Designing a minibinder for a DUF1818 family protein

The starting design is a 77-residue minibinder against a DUF1818 family protein from Synechococcus sp. RSCCF101. Every structure here is computer-generated, and every binding effect is predicted from those structures rather than measured.

Target sequence: MTSRSGRVIVEEGPGWRFSLDRTRETHALLLAGEDWAAEFTLQEGHDLARAAADLEREWSRCSANLMPEEELCLELERGELWVQLEGCRQQRTLRFVLTPAQPGRRGVEGAWHGAATRALMASLRLLRQGALTDAGGVDASPV

Starting binder: MITLSFRFVRLDDDDGEGIAIEGRFDADSDDPEALERFLASFEAVVERLEAEGLEEAYEEALAQYEAAKAEVERRRQ

Structure prediction before any mutation:
Amino acid sequence: MTSRSGRVIVEEGPGWRFSLDRTRETHALLLAGEDWAAEFTLQEGHDLARAAADLEREWSRCSANLMPEEELCLELERGELWVQLEGCRQQRTLRFVLTPAQPGRRGVEGAWHGAATRALMASLRLLRQGALTDAGGVDASPV
Amino acid sequence: MITLSFRFVRLDDDDGEGIAIEGRFDADSDDPEALERFLASFEAVVERLEAEGLEEAYEEALAQYEAAKAEVERRRQ
Repeated sequence: MTSRSGRVIVEEGPGWRFSLDRTRETHALLLAGEDWAAEFTLQEGHDLARAAADLEREWSRCSANLMPEEELCLELERGELWVQLEGCRQQRTLRFVLTPAQPGRRGVEGAWHGAATRALMASLRLLRQGALTDAGGVDASPV
Repeated sequence: MITLSFRFVRLDDDDGEGIAIEGRFDADSDDPEALERFLASFEAVVERLEAEGLEEAYEEALAQYEAAKAEVERRRQ
């Protein structure tokens, strides 16, 4: 086995994994949570990253006066993708359902919780910004 | 427990796929001052719905806000 081309970028921690292999013809992205894993096309990954960014922006606007015990649940539907960000100021859960338009492809759903949500969203931000060219690690954008 | 819901929708998407963000705030507190701060968070949403011209969503959110505000004011007495 030789590894003379493209590198697989892996970011992971308790309750999450993000793996990107740009050398694959299709499903270049693997995302995993506590008890699930699924492959995504790069476009599906970008769609999720965009939705997560939209929810994070709205979260910031809505949570300015949120008390610690109060909960906020935001969700976004765009095309085949449904994404939800919910929780309190310090502990959030990110959920998604991707319903493929193509007959025969299975739908995918998953969730990340707590610190895994924060870390996964950081990796999604890097994906959206085009910053995953060298394997940087999970703390490339520290909190 | 007071629950307040809203829907922010942008309908200008040319591909026919409108962008909808729906939200729900939940507060499980009997402290009137905590509830007033909770209402302030929702008030900002109501104002934004009005500014964006989302009339149906605005009217529904405003009715919820006014009912919740009256309830919180009642509890302070």

The binder's second strand lies alongside a target strand, with binder A20, E22, R24 and D26 making backbone hydrogen bonds to target E77, E75, C73 and E71. Binder F6, I21 and F25 rest against a patch formed by target E58, C62, L66, L72, L74 and L76, and the binder's first helix reaches the neighboring target helix and loop. Each candidate mutates the parent sequence, meaning the best design so far, and is compared with it.

1. I21V/D26N. Binder I21 sits against target E58 and L76, while D26 pairs with the backbone of target E71, close to its negative charge. The predicted verdict is worse binding. No reliable pose emerges, so the cause is unclear, though valine would offer less surface for packing.

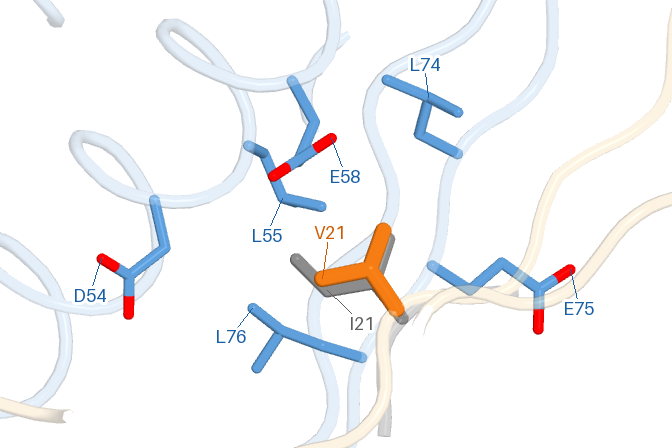
Binder I21V near target E58, L74 and L76, with the old side chain gray, the new one orange and target residues blue. Each close-up shows one of several predicted models, with close polar atoms joined by dashes; the discussion ignores those that don't recur across predictions.

2. A20M/D26S. Binder A20 and D26 hydrogen-bond to the backbones of target E77 and E71. This pair is predicted to improve affinity, and it becomes the parent sequence. S26 keeps its backbone bond without the clash of charges, M20 only grazes the target, and binder D12 gains salt bridges to target R50 and R78. Relief of repulsion may help, but neither mutation is tested alone.

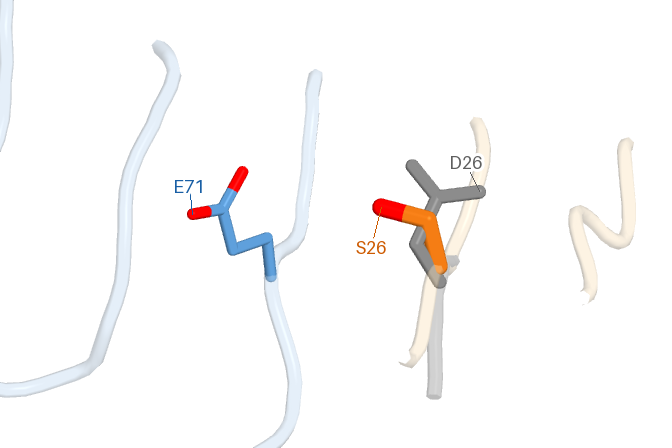
Binder D26S beside target E71.

3. F6L/S26W. Binder F6 nestles against target C62, L72 and L74, and S26 pairs with target E71. With these mutations, the binder is expected to hold the target far more loosely. The model finds no convincing pose. Leucine may underfill the hydrophobic patch, or tryptophan may crowd the strand's end.

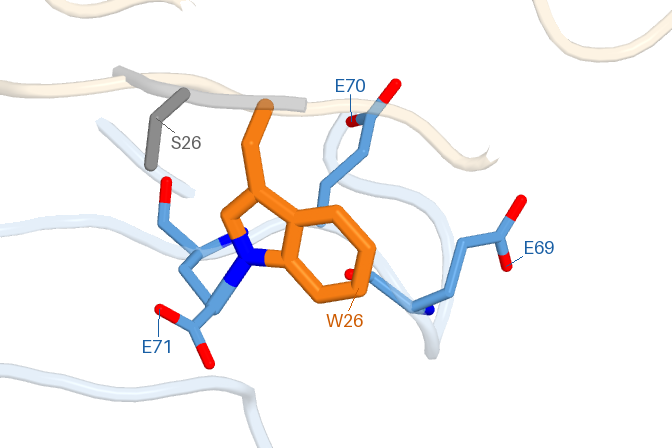
Binder S26W with target E69, E70 and E71.

4. R24Y/A34K. Binder R24 pairs with and leans on target C73 and forms a salt bridge to target E75, while A34 brushes target E69. The computed verdict is weaker binding. Y24 keeps both C73 contacts, and K34 merely skims target E70. The lost salt bridge is the likeliest cost.

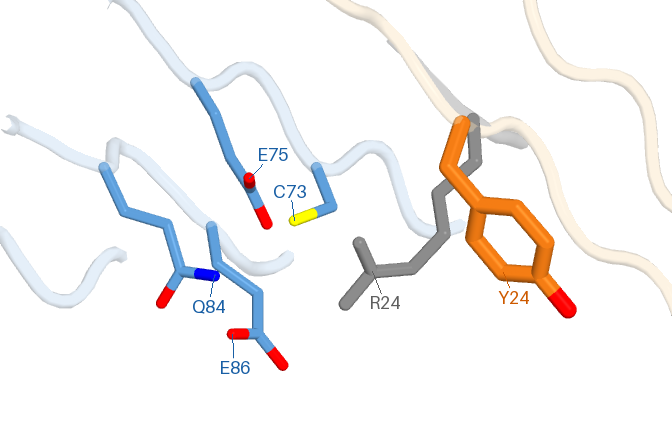
Binder R24Y among target C73, E75, Q84 and E86.

5. R24W/A34R. The same binder positions change, R24 by target C73 and E75, and A34 by target E69. Predicted affinity falls. W24 lies against target C73 and E86 and R34 bridges to target E69, but the salt bridges from position 24 to E75 and from binder D12 to target R50 disappear. An aromatic ring seems a poor substitute for positive charge among these glutamates.

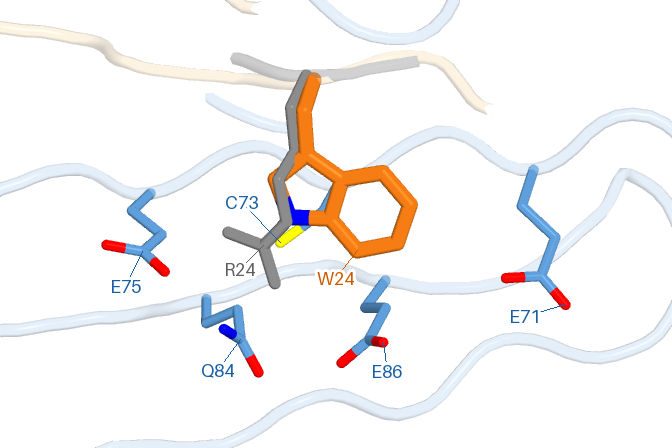
Binder R24W with target C73, E75 and E86.

6. F6W/G23K. Binder F6 contacts target C62, L72 and L74, while G23 just reaches target C73 and L74. This variant is modelled to bind more loosely. The pose shifts, W6 has no stable contact, and K23 meets target E70 and L72. Binder M20 now pairs with target E75, suggesting that added bulk pushes the strands out of register.

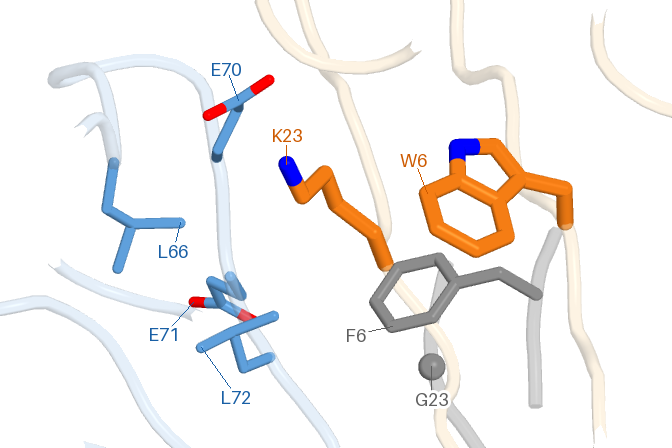
Binder G23K/F6W near target L66, E70 and L72, with the old binder overlaid on the new pose.

7. V45A/R48K. Binder V45 grazes target C62, and R48 forms a salt bridge to target E58 while lying against the like-charged target R61. The predicted verdict is much worse binding, with no dependable pose. Lysine keeps the charge, so arginine's reach or valine's support of the binder's fold may be what matters.

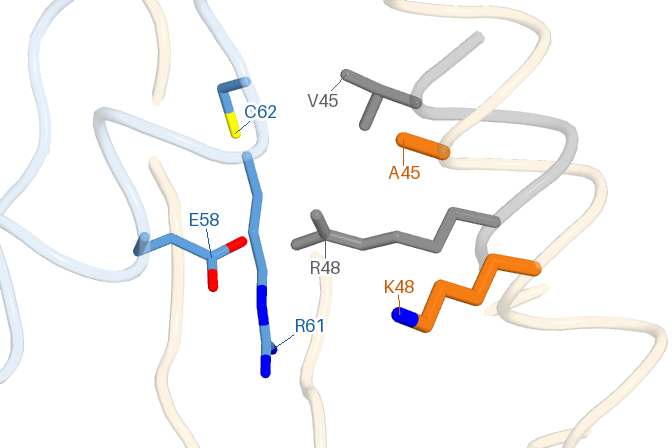
Binder R48K/V45A overlaid on the earlier design's pose, near target E58, R61 and C62.

8. F8H/R37Q. Binder F8 rests on target E58, and R37 lightly touches target M67, E69 and E70. Predicted affinity stays about the same, so the parent sequence stands. H8 makes little contact with E58, but Q37 settles against M67 and binder E52 gains a salt bridge to target R61. Small gains and losses may cancel.

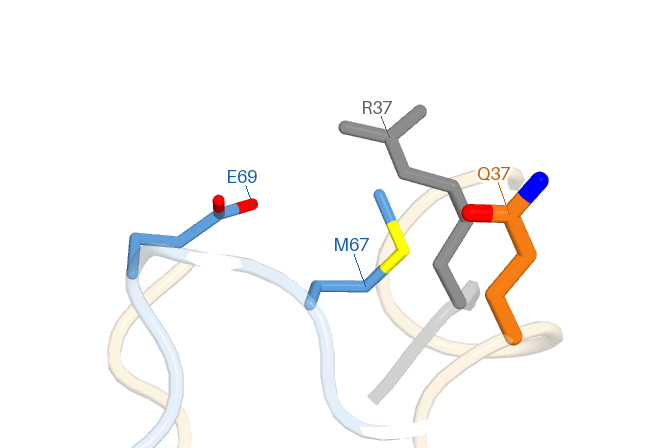
Binder R37Q near target M67 and E69.

9. G23S/A27H. Binder G23 has slight contact with target C73 and L74, as A27 does with target E69. Once mutated, the binder is expected to bind far more weakly. No trustworthy pose remains. Both replacements tried at position 23 add a side chain, hinting that space is tight, though H27 could also be responsible.

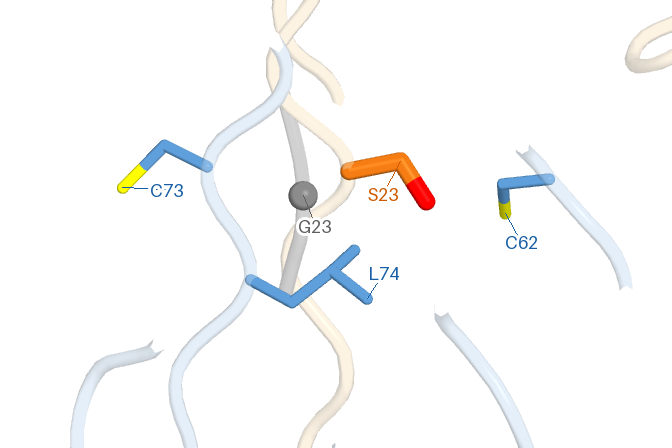
Binder G23S overlaid on the earlier design's pose, near target C62, C73 and L74.

10. R10H/F38R. Binder R10 forms a salt bridge to target D54 near the positive target R57, and F38 rests on target E70. The computed verdict is much weaker binding. H10 contacts D54 and hydrogen-bonds to R57, and R38 bridges to E70, but binder D12 loses its bridge to target R78. The new contacts apparently cannot replace the two lost salt bridges and the phenylalanine ring.

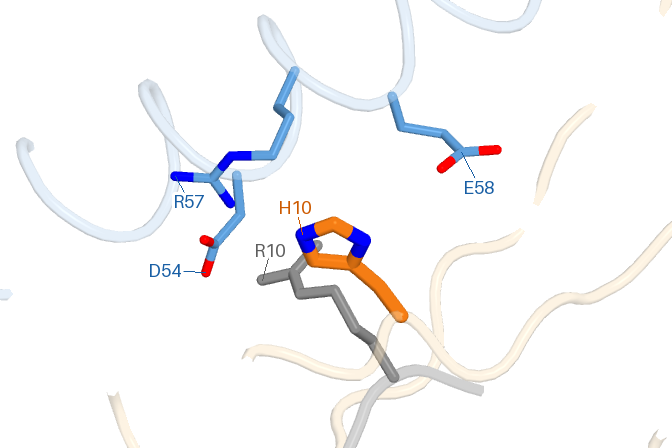
Binder R10H with target D54, R57 and E58.

11. E22R/A34K. Binder E22 pairs with the backbone of target E75, placing two acids close together, and A34 brushes target E69. The pair is predicted to improve affinity greatly, and it joins the parent sequence. R22 keeps the backbone bond without the repulsion, while K34 still only skims the target. Binder R24 now bridges to target E86, M20 pairs with target E77, and E17 meets target R78. The charge reversal probably matters most, since A34K also appears in candidate 4, but it is not isolated.

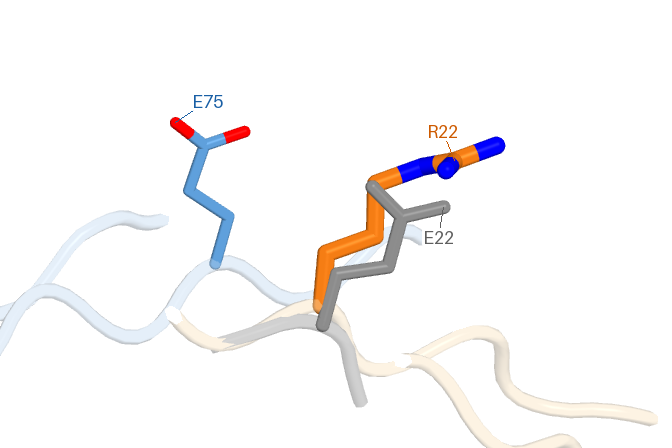
Binder E22R beside target E75.

12. I19E/R24T. Binder I19 lies against target L76 and R78, while R24 contacts target C73 and bridges to target E86. With these changes, the modelled binder holds the target more loosely. E19 bridges to R78 but leaves L76 and approaches the acidic target D54. T24 keeps only its backbone bond. Lost packing and the missing arginine probably both contribute.

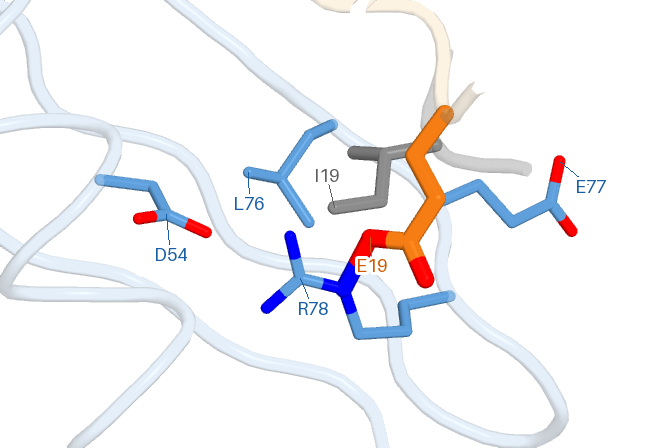
Binder I19E among target D54, L76 and R78.

13. E17A/F25Q. Binder E17 touches target R78, and F25 covers target C62, L66 and L72. The predicted verdict is essentially steady binding, and the parent sequence is kept. A17 makes no lasting contact and Q25 retains only L66. New packing by binder I21, S41 and R48 may offset those losses.

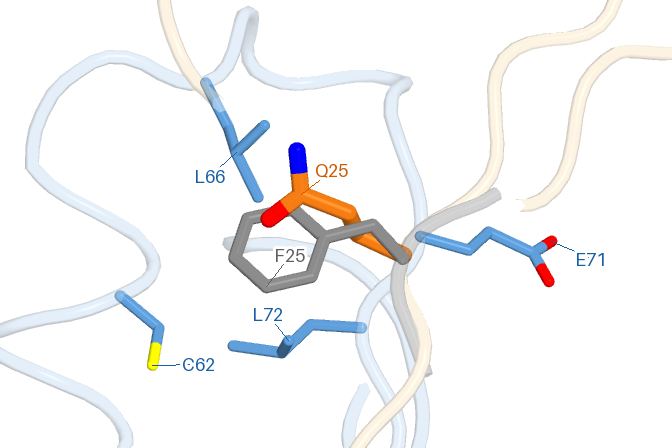
Binder F25Q with target C62, L66 and L72.

14. D12E/R48L. Binder D12 forms a salt bridge to target R78, and R48 forms one to target E58. These mutations are predicted to weaken affinity. E12 reaches both target R50 and R78, while L48 rests on target R61 and gives up the E58 bridge. That loss may be the cost, although binder R10 picks up E58 and several other contacts change.

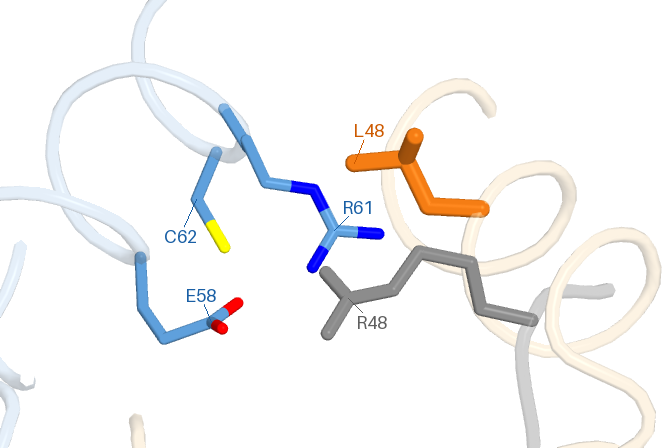
Binder R48L near target E58, R61 and C62.

15. I19L/R37N. Binder I19 packs against target L76 and R78, and R37 grazes target M67. This variant is expected to bind less tightly. L19 contacts target D54 instead, N37 hardly reaches target E70, and binder M20 loses its backbone bond to target E77. Isoleucine's branched shape, well suited to strands, may matter beyond its hydrophobicity.

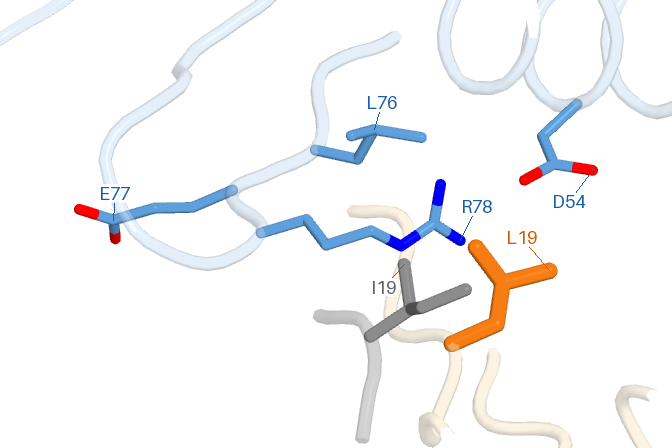
Binder I19L among target D54, L76 and R78.

16. F8L/F38H. Binder F8 sits on target E58, and F38 on target L66 and E70. The computed verdict is little change, so the parent sequence stays. L8 still contacts E58, while H38 lies against target M67 and E70 and hydrogen-bonds to the latter. Both replacements seem to preserve enough of the original packing.

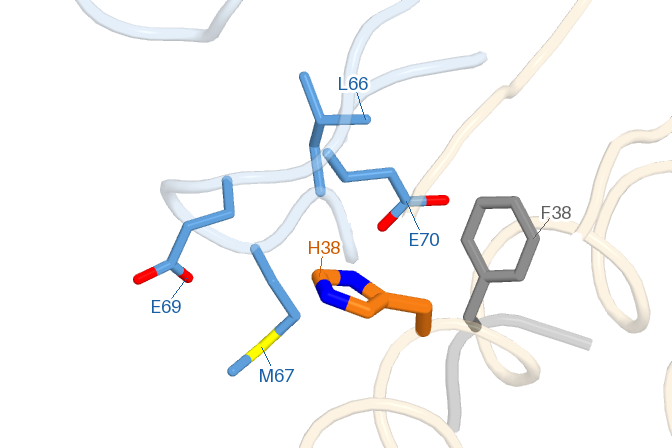
Binder F38H with target L66, M67 and E70.

17. D12T/S26R. Binder D12 bridges to target R78, and S26 pairs with the backbone of target E71. Predicted affinity drops sharply. T12 has no persistent contact, whereas R26 adds packing and a salt bridge to E71. Binder F6 loses target L74, and M20 loses its bond to target E77. Losing the loop's acid may outweigh the new bridge, or a large residue at 26 may disturb the fit.

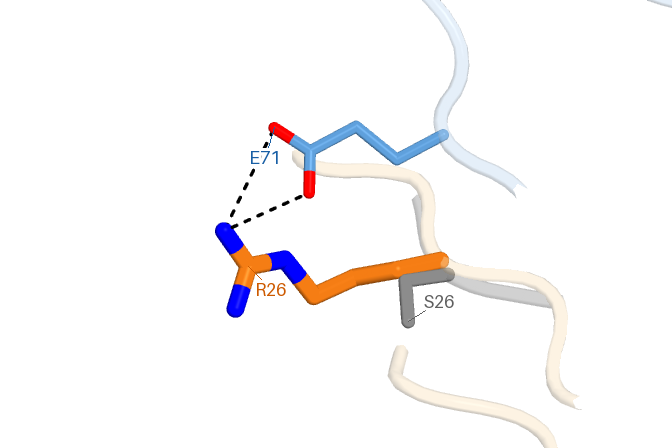
Binder S26R beside target E71.

18. D12H/F38P. Binder D12 forms a salt bridge to target R78, and F38 contacts target L66 and E70. With this pair, the binder is predicted to bind more loosely. H12 offers R78 only a hydrogen bond, and P38 keeps only L66. The weaker link to R78 and proline's tendency to distort helices are both plausible causes.

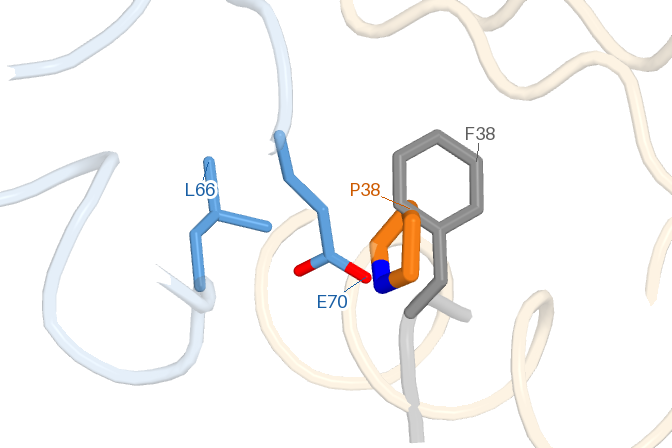
Binder F38P near target L66 and E70.

The best design overall is candidate 11, carrying A20M/E22R/D26S/A34K. It has a confidently modelled interface and is predicted to bind far better than the starting design.

Final binder: MITLSFRFVRLDDDDGEGIMIRGRFSADSDDPEKLERFLASFEAVVERLEAEGLEEAYEEALAQYEAAKAEVERRRQ

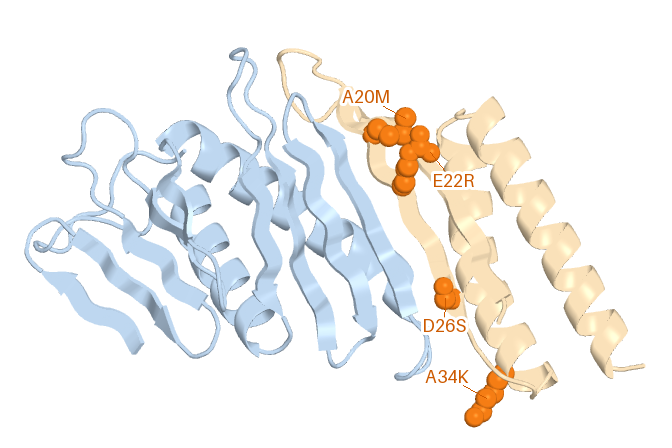
The final complex, with the target pale blue, the binder pale orange and side chains that differ from the start as orange spheres.

So what does this target want? The predictions favor a binder strand whose positions 20, 22, 24 and 26 pair with the backbones of target E77, E75, C73 and E71. That target strand is acidic, and the favored arrangement has arginine at binder positions 22 and 24 and a small, neutral serine at 26. Behind the strand, the predictions favor binder F6, I19 and I21 against target C62, L74 and L76, with glycine left at 23. Around the edge, they favor three salt bridges: binder R10 to target D54, binder D12 to target R78, and binder R48 to target E58.

Binder positions 8, 17 and 25 look more forgiving, and 38 tolerates histidine, though candidates with arginine or proline there fare worse. Because all mutations come in pairs, these preferences are inferences. The predictions argue against acids facing the target's strand glutamates, bulk at binder positions 23 and 26, and giving up an existing salt bridge for a new contact elsewhere.